# Mutating a minibinder against a Parcubacteria ligase

The target is UDP-N-acetylmuramoyl-L-alanyl-D-glutamate-2,6-diaminopimelate ligase from the Parcubacteria group, possibly just one domain of it.

Target sequence: MIKIVIVNNFQENRINQLIQRVFSKNFPTEILVTHINNLKNVILGNNNLYVIYNSDDDSINKIIKEIDCQKIDFGFNDEADFKVSDANITNDAINFKLNFKGNSVPIWLKNDSHTNNADEIYNFLSIICAGNLLGLNIIEISESLNG

Starting binder: DKELEWFKKKLLKRIKEKGRYKPGTEERLEWLLKQFKKLIESLGREGKSEEYAREQIKDFGIYLHLAYGLDPEDPIMQELYKFAFERFLEVKNQ

Folding the sequences together gives this model.
Amino acid sequence: MIKIVIVNNFQENRINQLIQRVFSKNFPTEILVTHINNLKNVILGNNNLYVIYNSDDDSINKIIKEIDCQKIDFGFNDEADFKVSDANITNDAINFKLNFKGNSVPIWLKNDSHTNNADEIYNFLSIICAGNLLGLNIIEISESLNG
Amino acid sequence: DKELEWFKKKLLKRIKEKGRYKPGTEERLEWLLKQFKKLIESLGREGKSEEYAREQIKDFGIYLHLAYGLDPEDPIMQELYKFAFERFLEVKNQ
């Protein structure tokens, strides 16, 4: 039964890969990634879903506020439920401070993309947020992301 | 890197004493130490403040504590913080 829907318009394949890496043994069918334009169809008739999205993306923000669903967001913005600060990105590594529920947790992850852009941070945040909603510890999720 | 190898060996001993060692821990710790040194050097090159560098060093110690149970007050951890800050200053002052 789907419990969590990650909204992402461009990184679906990468997010699916990360879902498999982290959740395949414990939550093989509970997490779905979808484009924002498909969200209403995915949540139709299921009021127990959590929707996870990048609130730094205004195209998502404009649409998702009109959809009646349980929402958890992530991003660099000050209003995010899972907020990133102090991010450093190299070809080999990504590190940042993750702020949630009044706590601040440093995170260190391999940069599998080998690029110097923020997309992989957002991909990791999608997985961390999803795992935390399923009851997993942030450090446990981050270590699983490293493989 | 002889310094990082020394820190890795000493920290692995502590991780084993805490019961937090598992397959892959040595390779992960080696990677972490290497990336931490690279971060510290980049902060020096970018001319970041000493306060910011000390904050980043403290955060790395917090990560090691959360992931492996390492005591922030352990003498080996204190030596790691000192090594990192000295490296930051060395790079910044070049």
């Amino acid at each position: 039964m789907i419990k969590i829907v990650i909204v992402n318009n461009f990184q679906e394949n990468r997010i699916n890969q990360l879902i498999q890496r982290v959740f395949s043994k414990n939550f093989p069918t509970e997490i779905l990634v979808t484009h924002i334009n498909n969200l209403k169809n995915v949540i139709l008739g299921n009021n127990n879903l959590y929707v996870i999205y990048n609130s730094d993306d205004d195209s998502i923000n404009k649409i998702i506020k009109e959809i009646d669903c349980q929402k958890i967001d992530f991003g660099f913005n000050d209003e995010a439920d899972f907020k990133v600060s102090d991010a450093n990105i190299t070809n080999d590594a990504i590190n940042f401070k993750l702020n949630f529920k009044g706590n601040s947790v440093p995170i260190w992850l391999k940069n599998d993309s080998h690029t110097n852009n923020a997309d992989e941070i957002y991909n990791f945040l999608s997985i961390i947020c999803a795992g935390n909603l399923l009851g997993l510890n942030i450090i446990e999720i981050s270590e699983s992301l490293n493989g | 890197d002889k310094e990082l190898e020394w820190f890795k060996k000493k920290l692995l001993k502590r991780i084993k004493e805490k019961g937090r060692y598992k397959p892959g821990t040595e390779e992960r710790l080696e990677w972490l130490l290497k990336q931490f040194k690279k971060l510290i050097e980049s902060l020096g090159r970018e001319g970041k403040s000493e306060e910011y560098a000390r904050e980043q060093i403290k955060d790395f110690g917090i990560y090691l504590h959360l992931a492996y149970g390492l005591d922030p007050e352990d003498p080996i951890m204190q030596e790691l913080y000192k090594f990192a800050f000295e490296r930051f200053l060395e790079v910044k002052n070049q």

Every structure and every change in binding here comes from prediction, not measurement.

## 1. L32M and L66F

Are L32M and L66F predicted to let the binder engage the target more strongly?

No, far less strongly, so the starting design remains the running best. Binder L32 originally rests against target W108, and binder L66 against target I139. The mutant cannot be placed reliably on the target. Both replacements are hydrophobic, so shape may be the trouble, but neither can be blamed alone.

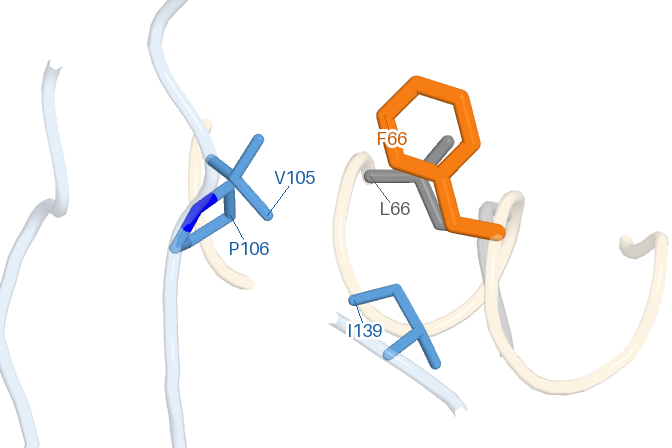
L66F, with the old side chain in gray, the new one in orange, and target V105, P106 and I139 in blue. Only one of the repeated predictions is pictured each time, with dashes for its possible hydrogen bonds; the text goes by what most predictions agree on, which may be fewer bonds.

## 2. Q35R and I62T

Is the mutant with Q35R and I62T expected to bind less well than the running best?

Yes, less well. In binder helix 2, Q35 touches target A93 and W108. Arginine keeps A93 and forms a salt bridge with target D92, but leaves W108. Binder T62 meets target P106 as isoleucine does, and binder Q56 gains a hydrogen bond to target N95. The new polar contacts apparently fail to repay what the pair gives up.

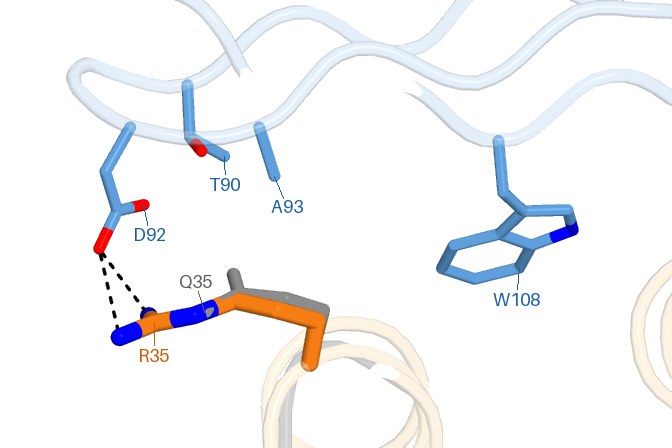
Q35R beside target T90, D92, A93 and W108.

## 3. Q56Y

Which direction does the predicted affinity move with Q56Y?

Sharply downward. Q56, in binder helix 3, only grazes target D86, N88 and N95, yet tyrosine leaves no dependable model of the complex. Its rigid ring may be too bulky for this polar patch.

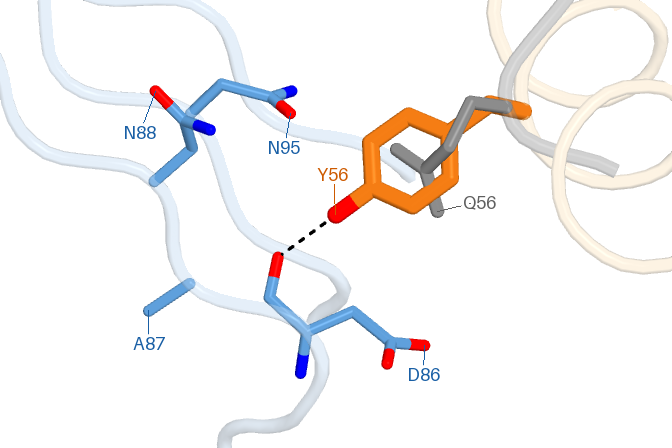
Q56Y beside target D86, A87, N88 and N95.

## 4. Q56E and Y63R

Will Q56E and Y63R strengthen the binder's modelled hold on the target?

No, they weaken it greatly, and no credible bound arrangement emerges. Binder Y63 lies against target P106, W108 and I139 while hydrogen bonding to target E143. Arginine probably cannot replace that ring, although the new charge at binder position 56 may also contribute.

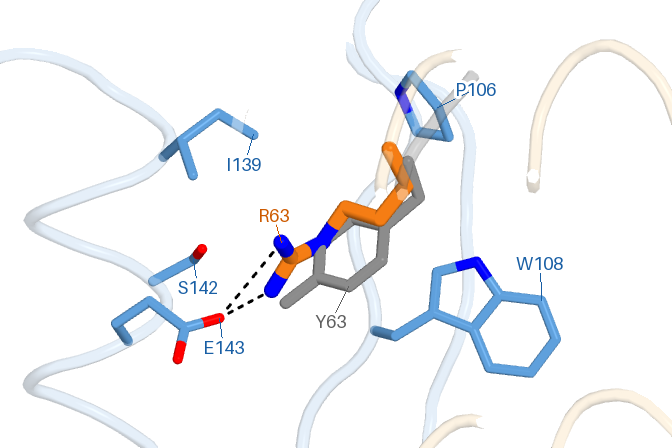
Y63R among target P106, W108, I139, S142 and E143.

## 5. L66I

Is the L66I mutant predicted to bind less well than the running best?

Yes, less well. Either side chain reaches target I139 from binder helix 3, but binder R28 loses its contact with target N146. Isoleucine branches closer to the backbone, which may suit this helical site less well.

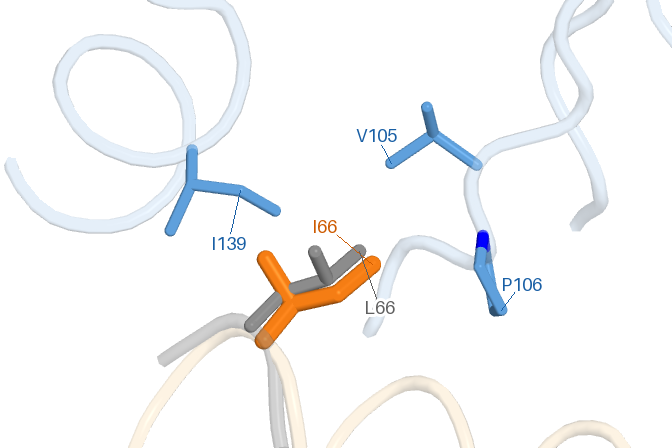
L66I beside target V105, P106 and I139.

## 6. E90R

Where does the computed affinity go with E90R?

Nowhere; it stays about level, and the mutation is not kept. Neither side chain at this position in binder helix 4 makes lasting contact with the target, which probably explains why reversing the charge matters so little.

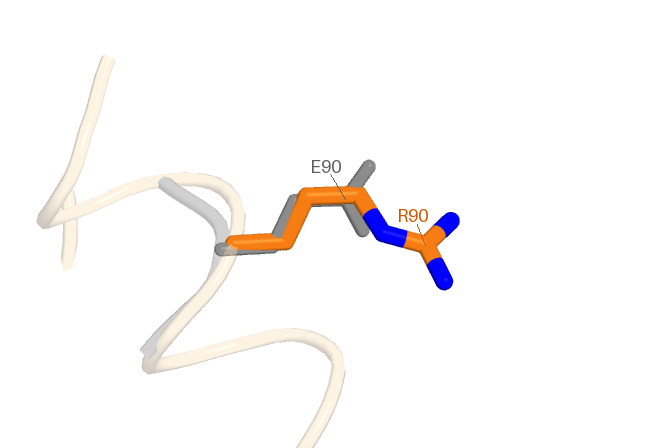
E90R, with no target residue near enough to draw.

## 7. Q35N

Is Q35N expected to let the binder engage the target more strongly?

Yes, more strongly, and this mutant becomes the running best. The shorter amide keeps target A93 but releases target W108, which binder W31 now touches. Binder Y52 also gains a hydrogen bond to target D86. Shortening the side chain plausibly makes room for the two tryptophans to meet.

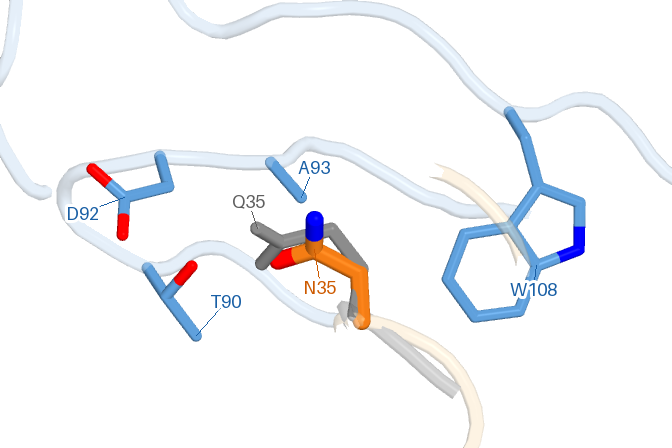
Q35N beside target T90, D92, A93 and W108.

## 8. S42L and I62E

Does the mutant with S42L and I62E bind less well in the prediction?

No, it is predicted to bind better, and both mutations carry forward. Binder S42 has no stable target contact, whereas leucine just brushes target T90. Binder E62 retains isoleucine's contact with target P106, presumably through its carbon stem. Binder Q56 gains hydrogen bonds to target N88 and N95, while binder Y52 loses its bond to target D86. The new bonds may explain the gain, but neither mutation can claim it alone.

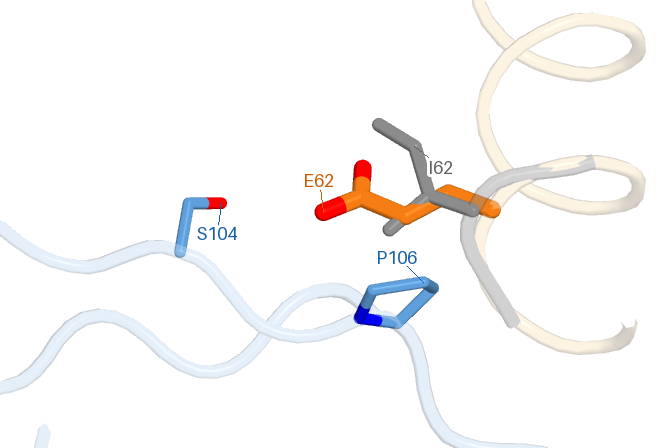
I62E beside target S104 and P106.

## 9. E79Q

Which way does E79Q move the predicted affinity?

It stays roughly put, and the running best is unchanged. Neither glutamate nor glutamine engages the target steadily from this site in binder helix 4, so the charge seems unimportant to the interface.

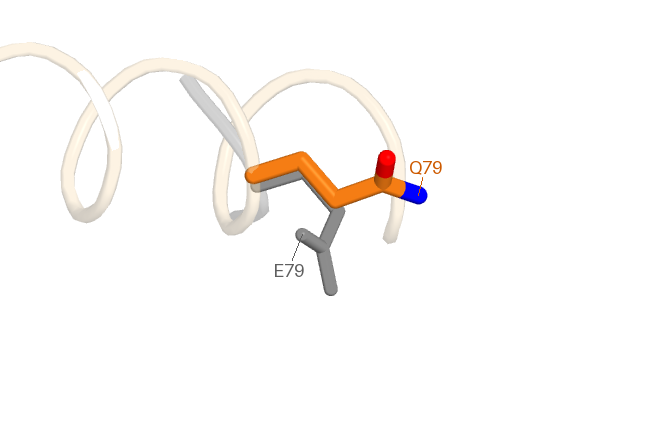
E79Q, with no target residue close enough to show.

## 10. F60Y

Will F60Y give the binder a stronger computed grip on the target?

No, a weaker one. Both rings sit against target W108 from binder helix 3, so the contacts do not explain the loss. One possibility is that the added hydroxyl is poorly accommodated in a hydrophobic spot.

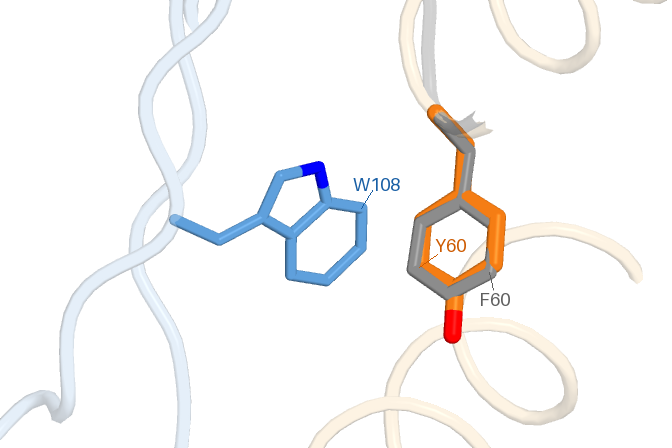
F60Y beside target W108.

## 11. L39H

Is the L39H mutant expected to bind less well than the running best?

Yes, less well. Like leucine, histidine touches target N88 and W108 from binder helix 2. Binder Y63 gains contact with target I107, and binder Y68 a hydrogen bond to target E143, but binder Q56 loses its bonds to target N88 and N95. The polar ring may fit less snugly and shift the interface.

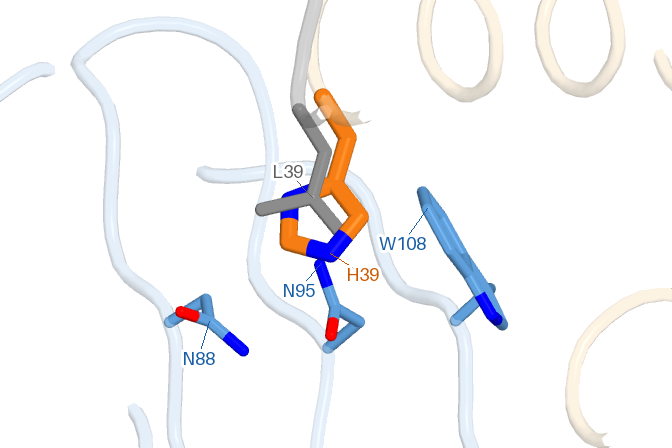
L39H beside target N88, N95 and W108.

## 12. L42S and K58S

In which direction do L42S and K58S take the modelled affinity?

Downward. Restoring binder S42 removes the light touch on target T90, while binder position 58 has no persistent contact either way. Binder Q56 again loses its bonds to target N88 and N95. Together with mutant 8, this suggests that binder L42 supports those bonds, though K58S could share the blame.

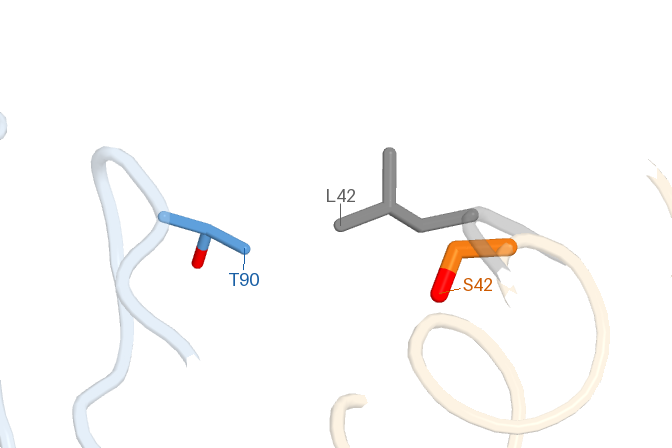
L42S beside target T90.

## 13. R28N and N35M

Are R28N and N35M predicted to make the binder engage more strongly?

No, much less strongly. Binder R28 hydrogen bonds to the backbone of target W108, forms a salt bridge with target E143 and touches target N146. Short, neutral asparagine keeps none of this, and binder Y63 also loses its bond to E143. Binder M35 keeps target A93 and adds target D92 and W108. Losing arginine looks costly, but methionine may also undo the benefit of a short residue 35.

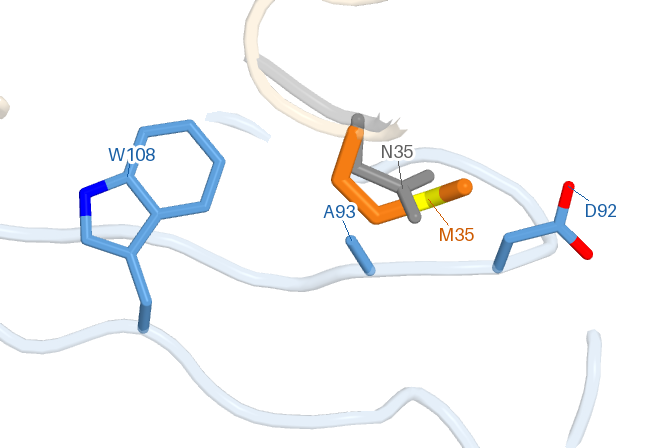
N35M beside target D92, A93 and W108.

## 14. L39P

Is the L39P mutant computed to bind less well than the running best?

Yes, far less well. Binder L39 nestles against target N88 and W108, whereas the proline mutant finds no convincing placement. Proline lacks the backbone hydrogen that helices use for bonding, so it probably distorts binder helix 2.

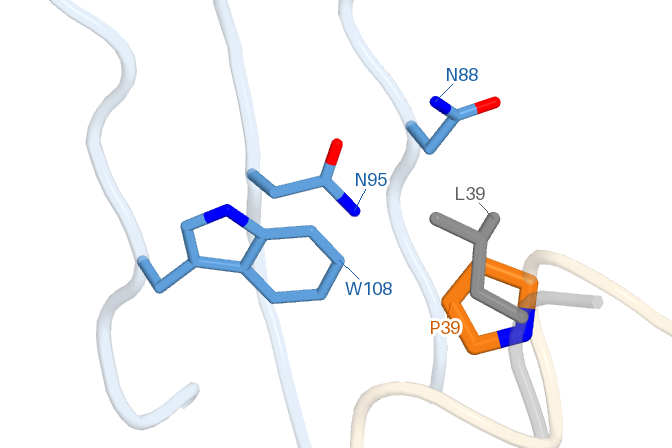
L39P beside target N88, N95 and W108.

## 15. W6Y

Which direction does the predicted affinity move with W6Y?

Upward, and W6Y joins the running best. Neither ring in binder helix 1 makes sustained contact with the target, so the contacts offer no explanation. An effect on the binder's own fold is possible.

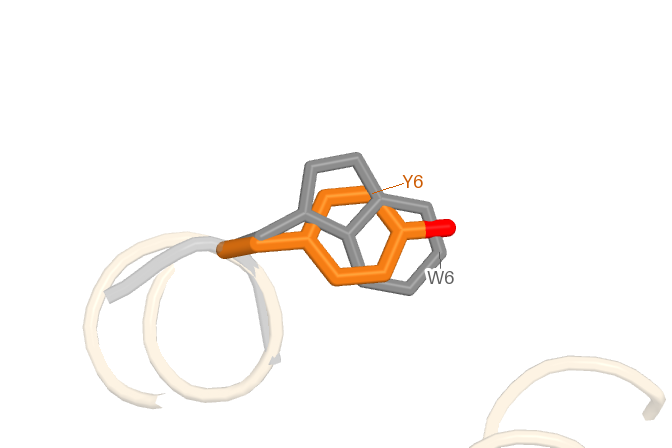
W6Y, with no target residue within drawing distance.

## 16. K8F and F36L

Will K8F and F36L let the modelled binder hold the target more strongly?

Yes, predicted binding strengthens, and both are kept. Binder position 8 has no steady target partner before or after. Binder F36 presses against target W108, which the smaller leucine only skims, and binder Y52 gains a hydrogen bond to target N88. The helices may settle differently, but the two mutations' effects cannot be separated.

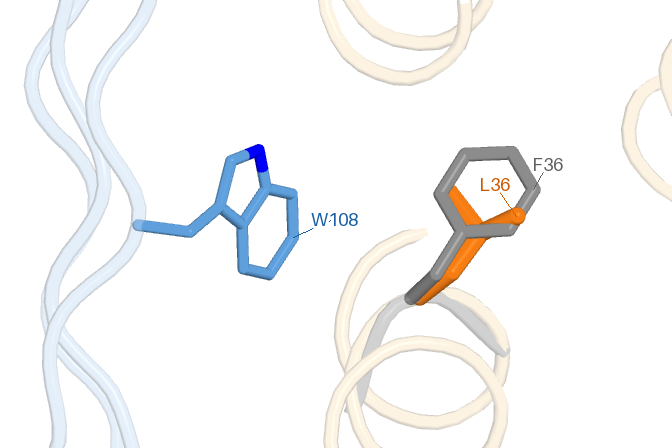
F36L beside target W108.

## 17. R28K and L66F

Is the mutant with R28K and L66F predicted to bind less well than the running best?

Yes, less well. Binder K28 stays positive but loses arginine's bond to the target W108 backbone and its salt bridge with target E143, which it scarcely reaches. Binder F66 keeps target I139 and adds target V105 and P106. Arginine's forked end may be what matters, though L66F also appears in mutant 1 and could itself be harmful.

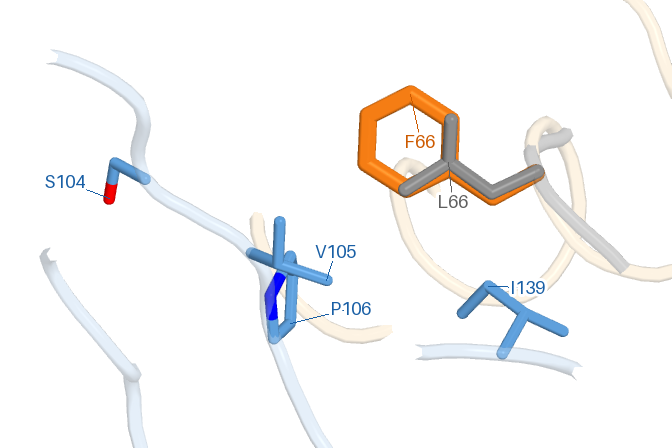
L66F beside target S104, V105, P106 and I139.

## What the target wants from a binder

The best design overall is: DKELEYFFKKLLKRIKEKGRYKPGTEERLEWLLKNLKKLIELLGREGKSEEYAREQIKDFGEYLHLAYGLDPEDPIMQELYKFAFERFLEVKNQ

It carries W6Y, K8F, Q35N, F36L, S42L and I62E, has a confidently modelled interface, and is predicted to bind far better than the start.

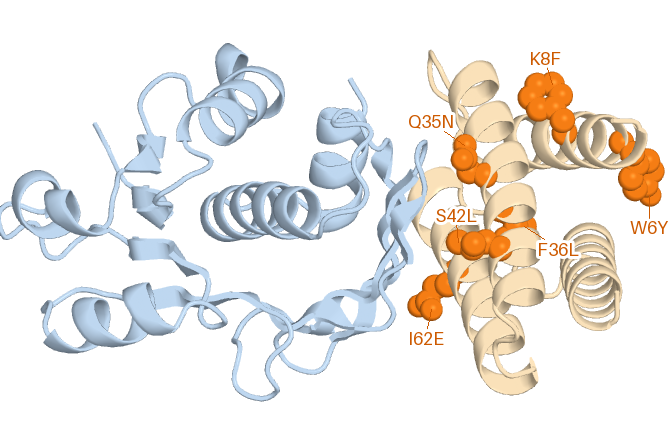
The final complex, with the target pale blue, the binder pale orange and the side chains that differ from the start as orange spheres.

The predictions favor a hydrophobic cradle around target W108, built from binder W31, L32, L39, F60 and Y63, with binder L66 against target I139. They favor a short amide at binder position 35 and accept leucine at 36.

Around this core, they favor well-placed polar groups. Binder R28 holds the target W108 backbone and, with binder Y63, target E143. Binder Q56 bonds to target N88 and N95, and binder Y52 to N88. Salt bridges join binder K38 to target D92, and binder E55 and D59 to target K97. Binder L42 and E62 are favored as a pair.

Single mutations argue against proline or histidine at binder position 39, tyrosine at 56 or 60, and isoleucine at 66. Paired mutations suggest, less firmly, leaving binder R28 and Y63 alone. Above all, the predictions favor preserving the fit around target W108 and its polar anchors over simply adding contacts.